Reading a nanobody interface, mutation by mutation

The binder covers a largely helical surface, with adjoining strands and loops, on a carboxyltransferase domain-containing protein from Gammaproteobacteria. This patch mixes aromatic and aliphatic side chains with polar groups. Every structure and outcome here is a model's prediction, untested by experiment.

Target sequence: MSVAANSPLLNVIPGAQIQHFYGRSLFQFFNSTWRLDSRADRMGIRLQGDLLKCHLQSMISEGISLGAVQVPADGQPIVLMNDRQTIGGYPRLGTLTPLACSRLAQCKLSDTARFKAIGLLQAQREYRCFLQRFR

Starting nanobody: EVQLVESGGGLVQAGGSLRLSCAASGSISERLLSRWYRQAPGKQRELVASITSGGITNYVDSVKGRFTISRDNAENTLYLQMNSLKPEDTAVYYCWDLILGDRVSEYWGQGTQVTVSS

Predicted complex (target, then binder):
Amino acid sequence: MSVAANSPLLNVIPGAQIQHFYGRSLFQFFNSTWRLDSRADRMGIRLQGDLLKCHLQSMISEGISLGAVQVPADGQPIVLMNDRQTIGGYPRLGTLTPLACSRLAQCKLSDTARFKAIGLLQAQREYRCFLQRFR
Amino acid sequence: EVQLVESGGGLVQAGGSLRLSCAASGSISERLLSRWYRQAPGKQRELVASITSGGITNYVDSVKGRFTISRDNAENTLYLQMNSLKPEDTAVYYCWDLILGDRVSEYWGQGTQVTVSS
Repeated sequence: MSVAANSPLLNVIPGAQIQHFYGRSLFQFFNSTWRLDSRADRMGIRLQGDLLKCHLQSMISEGISLGAVQVPADGQPIVLMNDRQTIGGYPRLGTLTPLACSRLAQCKLSDTARFKAIGLLQAQREYRCFLQRFR
Repeated sequence: EVQLVESGGGLVQAGGSLRLSCAASGSISERLLSRWYRQAPGKQRELVASITSGGITNYVDSVKGRFTISRDNAENTLYLQMNSLKPEDTAVYYCWDLILGDRVSEYWGQGTQVTVSS
């Protein structure tokens, strides 16, 4: 049971596009508490908090994976929760791990979450533990 | 605690070259993103170059083709090779790291002066 009032710490694998964000925005994303709000986008979960700034406002993108954290022009991040959805044209901070996606999907509207950057090897270890825990 | 120390600055004639170094000390698990910034007298600090943990680089237009950012992970050192220097490159150069730890943290060096004379 998460005693922290349902405010999970969700692991994110940073992507190559992280370099297009202002440093302050990267710090804010990984060090702030974000309120979950999916009212504006049924295909993803919008994160309420300080607006993030990116040098690139739009990009052509295809095949965006489940758990991708995109930042549209308004600066409000969105976590993609549907593997079949293609939301191109926005810079991406990274991708939630499968466990992080599962935990986020269990959250209710107005819950909060925080995000932690991890490397690929740690993500692989987490995935193996995730499968063991539920299978 | 991580500390960043820049070196390699100095006085150089226009057209010359300098190589800046930024040594990182302390317990470092992973550098997510590294950058060089500069601040000329009377101006705001500006981004010069960046490099991701995967080696993807980006540069401000005014230095493309002249400056090269690189990193030596074995020595925890970030570099900026500056060629074809111009008087407008005169500034204090700062390194900046975004480092993975218990939390993601940003660190700044104290800066190194680069002066390019005509």

Residues are numbered sequentially along each chain, not by an antibody scheme. Mutations are always in the binder, and each variant is made from, and compared with, the best design so far.

1. Problem: If S50I+N58Q were built, would it be expected to outbind the starting design? Solution: Probably not; it would fall short. In CDR2, S50 and N58 both graze target Q19, and N58 also reaches target H20. The variant cannot be placed reliably on the target. Larger side chains may crowd this polar spot, but neither mutation can be blamed individually.

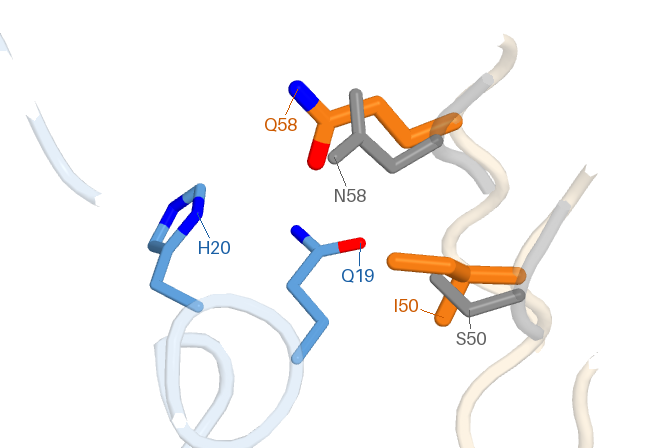
S50I+N58Q near target Q19 and H20, with old side chains gray, new ones orange and target residues blue. Only one of the repeated predictions is pictured each time, with dashes for its possible hydrogen bonds; the text goes by what most predictions agree on, which may be fewer bonds.

2. Problem: Is the binder predicted to bind worse after L32F? Solution: Yes, it binds worse in the model. L32, in CDR1, rests against target P14. Phenylalanine keeps the position hydrophobic but is bigger and less flexible. No trustworthy binding geometry emerges in this background, so contacts cannot explain the loss.

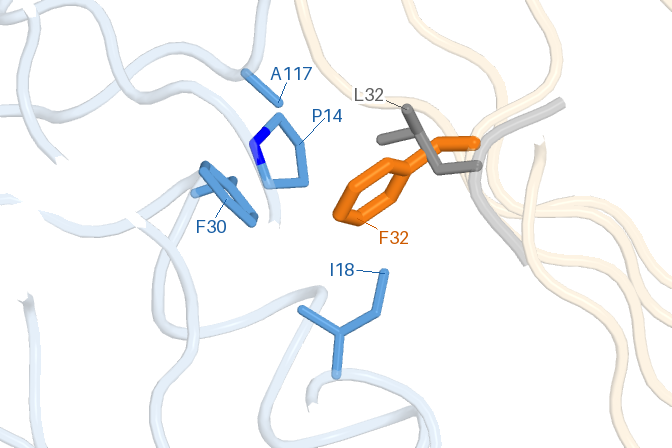
L32F with target P14, I18, F30 and A117.

3. Problem: Good or bad for predicted binding: N58D? Solution: Bad. The light contact of N58 with target Q19 and H20 gives way to an uncertain placement of the binder. Aspartate keeps asparagine's shape but adds charge and loses a hydrogen-bond donor. Since the N58Q variant also falls short, this spot may prefer a short, neutral amide.

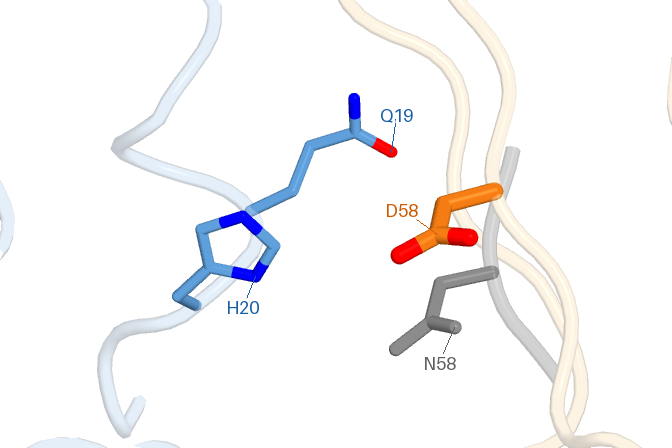
N58D beside target Q19 and H20.

4. Problem: Rate I56T for modelled binding: helps, hurts or neutral? Solution: Neutral. In CDR2, I56 lies against target Q19, whereas the smaller, more polar threonine only brushes target A16 and Q19. Binder E106 also loses contact with target F27. Neither lost contact seems essential, and I56 stays.

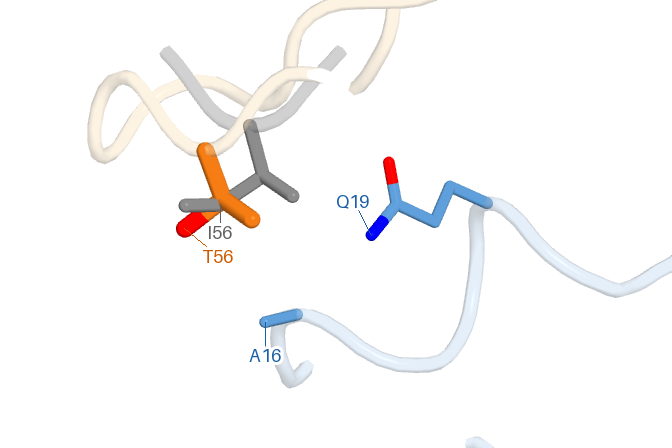
I56T near target A16 and Q19.

5. Problem: Does L33I+L100K hurt predicted binding? Solution: Yes, it does. L33 in CDR1 meets target Q19, and L100 in CDR3 meets target A117; afterward, the model finds no dependable fit. Isoleucine branches closer to the backbone, and lysine brings positive charge near target K116. Either could be responsible.

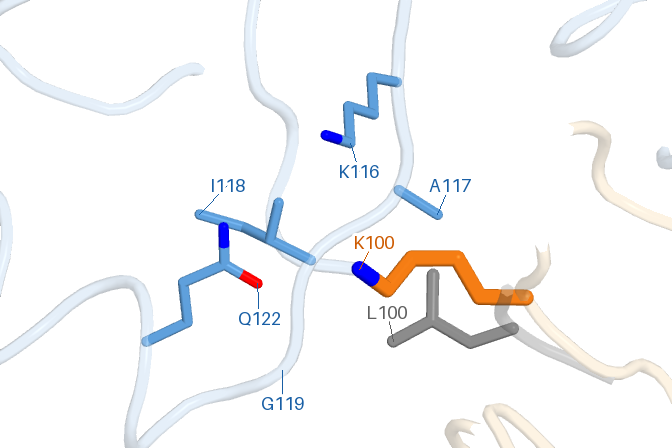
L100K with target K116, A117, I118 and Q122.

6. Problem: Would S29I+T52I be expected to outbind the best design so far? Solution: Most likely, yes. Position 29 in CDR1 makes no lasting target contact before or after. In CDR2, T52 contacts target Q19, while I52 reaches target A16 as well. Swapping a hydroxyl for hydrocarbon plausibly covers more of this helix, though T52I is not tested alone. Both mutations are carried forward.

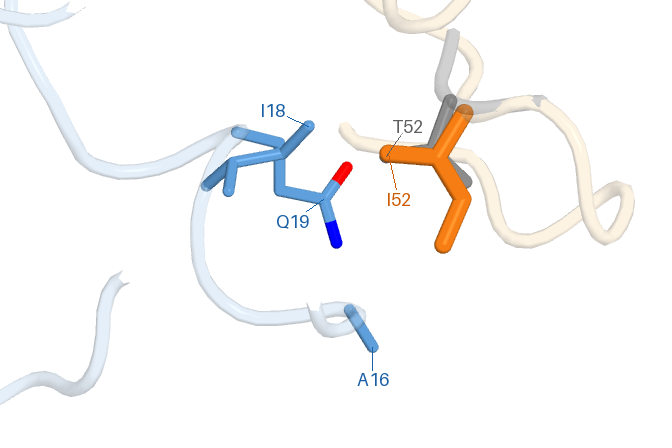
T52I with target A16, I18 and Q19.

7. Problem: Is the binder predicted to bind worse after L98F? Solution: No, it binds better in the model. In CDR3, L98 contacts target L26, whereas F98 spans target L26, F27 and F30. Binder S105 gains contact with target F27, although binder S50 loses a hydrogen bond to target Q19. A broad aromatic ring appears to suit this hydrophobic helix face. L98F is kept.

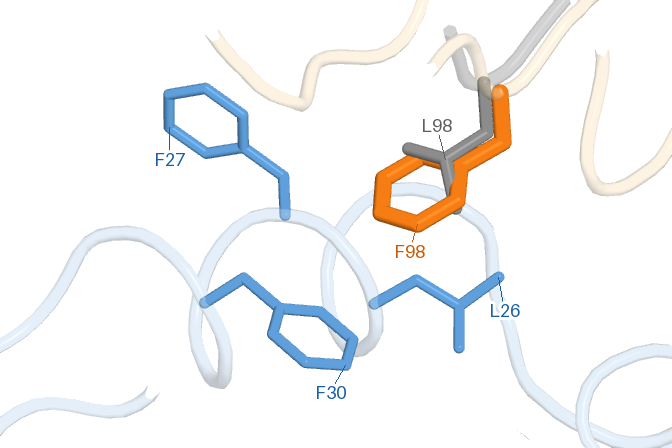
L98F with target L26, F27 and F30.

8. Problem: Good or bad for predicted binding: R31I+L32F? Solution: Good, by a large margin. Neither residue at CDR1 position 31 holds a steady target contact, but F32 extends leucine's contact with target P14 to A117 and I118. Binder S50 regains its hydrogen bond to target Q19, while binder F98 and L100 lose their packing against target F27 and I118, respectively. L32F alone falls short in variant 2, so the ring's apparent fit probably depends on R31I, the mutations kept since then, or both. This pair is carried forward.

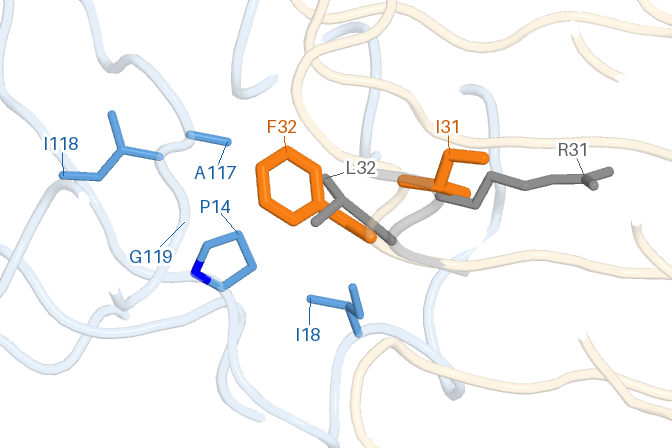
R31I+L32F near target P14, I18, A117 and I118.

9. Problem: Rate S105R for modelled binding: helps, hurts or neutral? Solution: It hurts badly. In CDR3, S105 sits against target F27; arginine only skims that ring, and binder E106 loses its contact there too. A long, charged side chain may fit poorly where a small, neutral one lies close.

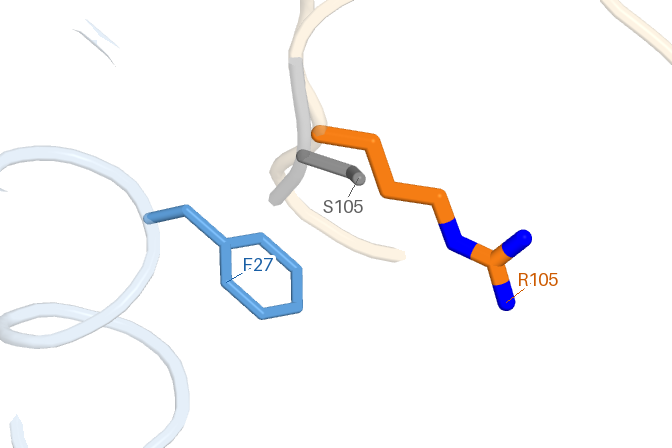
S105R beside target F27.

10. Problem: Does F32A+S105P hurt predicted binding? Solution: Yes, severely. Alanine gives up the contacts of F32 with target P14, A117 and I118, and position 105 shifts from target F27 to F30. Binder F98 and L100 pick up contacts around the vacated patch, but binder W96 loses target G23, and binder V104 loses target F30 and A117. The missing ring and proline's backbone constraint could both contribute.

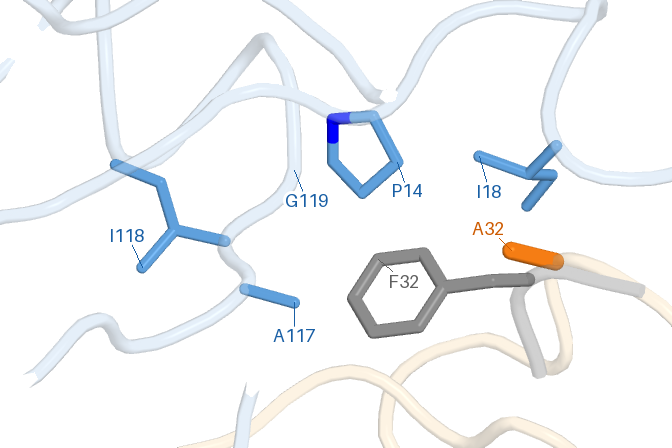
F32A with target P14, I18, A117 and I118.

11. Problem: Would I52T+F98L be expected to outbind the best design so far? Solution: Probably not; it would fall far short. Both positions revert to their starting residues. I52 contacts target A16 and Q19, and F98 contacts target L26 and F30, but the variant has no convincing bound arrangement. Reduced hydrophobic coverage is a likely cause, though each mutation's share is unknown.

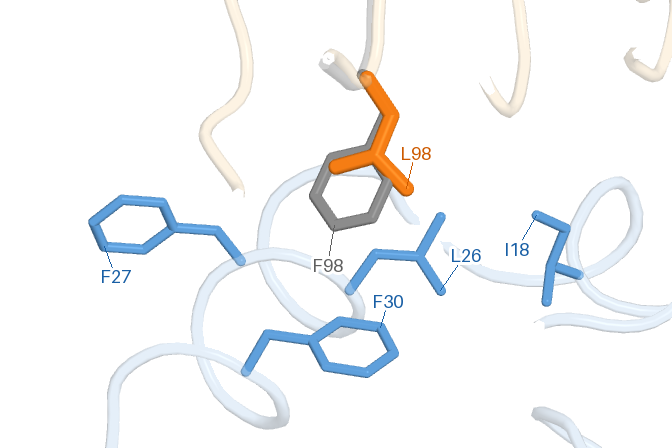
F98L with target I18, L26, F27 and F30.

12. Problem: Is the binder predicted to bind worse after R103G? Solution: No, it binds about the same in the model. Neither arginine nor glycine at this CDR3 position keeps a target contact, which may explain the tolerance. Binder E106 loses contact with target F27, again at no evident cost. R103 stays.

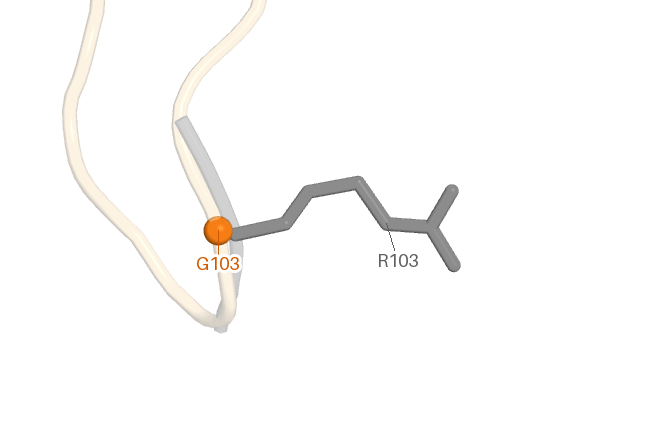
R103G, with no target residue close enough to be drawn.

13. Problem: Good or bad for predicted binding: R35K+S105D? Solution: Very bad. In CDR1, R35 hydrogen-bonds to the target backbone at Q19 and F21; lysine keeps only the F21 bond. Arginine's broad guanidinium group may bridge these sites better. D105 still contacts target F27 but puts negative charge against an aromatic ring, so either mutation may be costly.

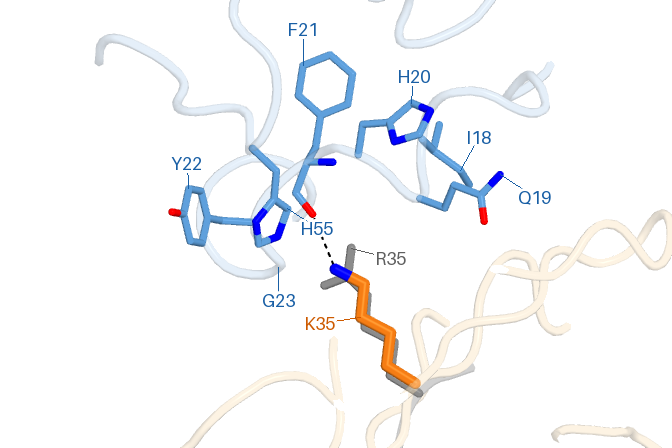
R35K near target Q19, H20, F21 and Y22.

14. Problem: Rate F98I+L100V for modelled binding: helps, hurts or neutral? Solution: It hurts greatly. F98 lies against target L26 and F30, while L100 lightly contacts target K116, A117, I118 and Q122. With both shortened, the binder's placement becomes unreliable. As with leucine at 98, an aliphatic side chain may cover too little of the helix, though L100V could contribute.

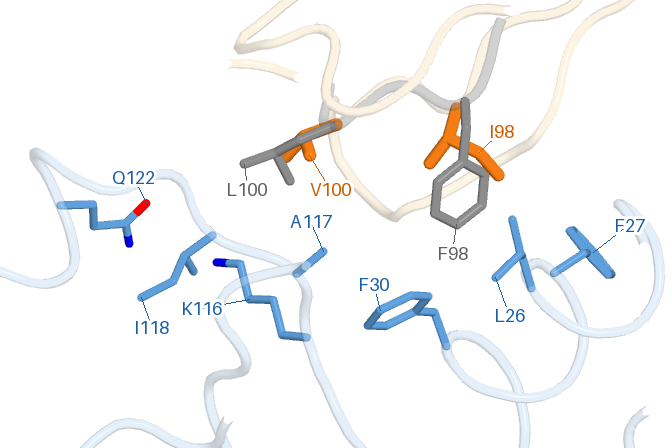
F98I+L100V with target L26, F27, F30, A117 and I118.

15. Problem: Does F32S+T57I hurt predicted binding? Solution: Yes, by a wide margin. Small, polar serine replaces the ring that meets target P14, A117 and I118, and isoleucine replaces a CDR2 threonine that grazes target Q19. No credible complex results. As in variant 10, losing F32 is a plausible cause, but a second mutation clouds the attribution.

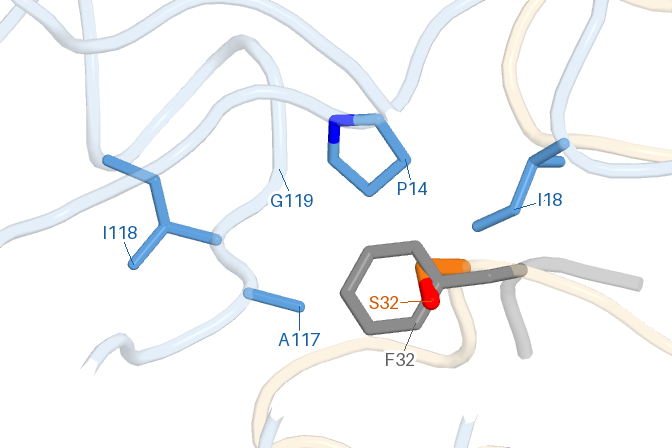
F32S with target P14, I18, A117 and I118.

The best design overall is variant 8, carrying S29I+R31I+L32F+T52I+L98F. It is predicted to bind far better than the starting nanobody, with moderate confidence in its modelled interface.

Final sequence: EVQLVESGGGLVQAGGSLRLSCAASGSIIEIFLSRWYRQAPGKQRELVASIISGGITNYVDSVKGRFTISRDNAENTLYLQMNSLKPEDTAVYYCWDFILGDRVSEYWGQGTQVTVSS

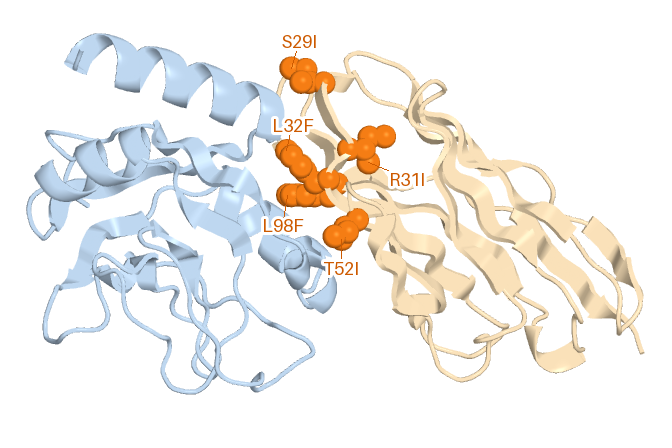
The final complex, with the target pale blue, the binder pale orange and side chains that differ from the start as orange spheres.

For this target, the predictions favor hydrophobic coverage around a few polar anchors. Binder F98 supplies an aromatic ring for target L26 and F30, the clearest single gain. Binder F32 covers target P14, A117 and I118, though its value appears to depend on the surrounding sequence. Aliphatic I52 and L33 cover the target helix around A16, I18 and Q19. Binder W96 meets target G23, and binder V104 meets target F30 and A117 while its backbone hydrogen-bonds to target N31.

On the polar side, the predictions favor keeping binder R35 for the target backbone at Q19 and F21, S50 for its hydrogen bond to target Q19, and small, neutral S105 against target F27. They argue against aspartate at binder position 58 and arginine at 105 and, on evidence from paired mutations, against shrinking F32 or F98. Binder positions 56 and 103 tolerate the smaller residues tried, without predicted gain.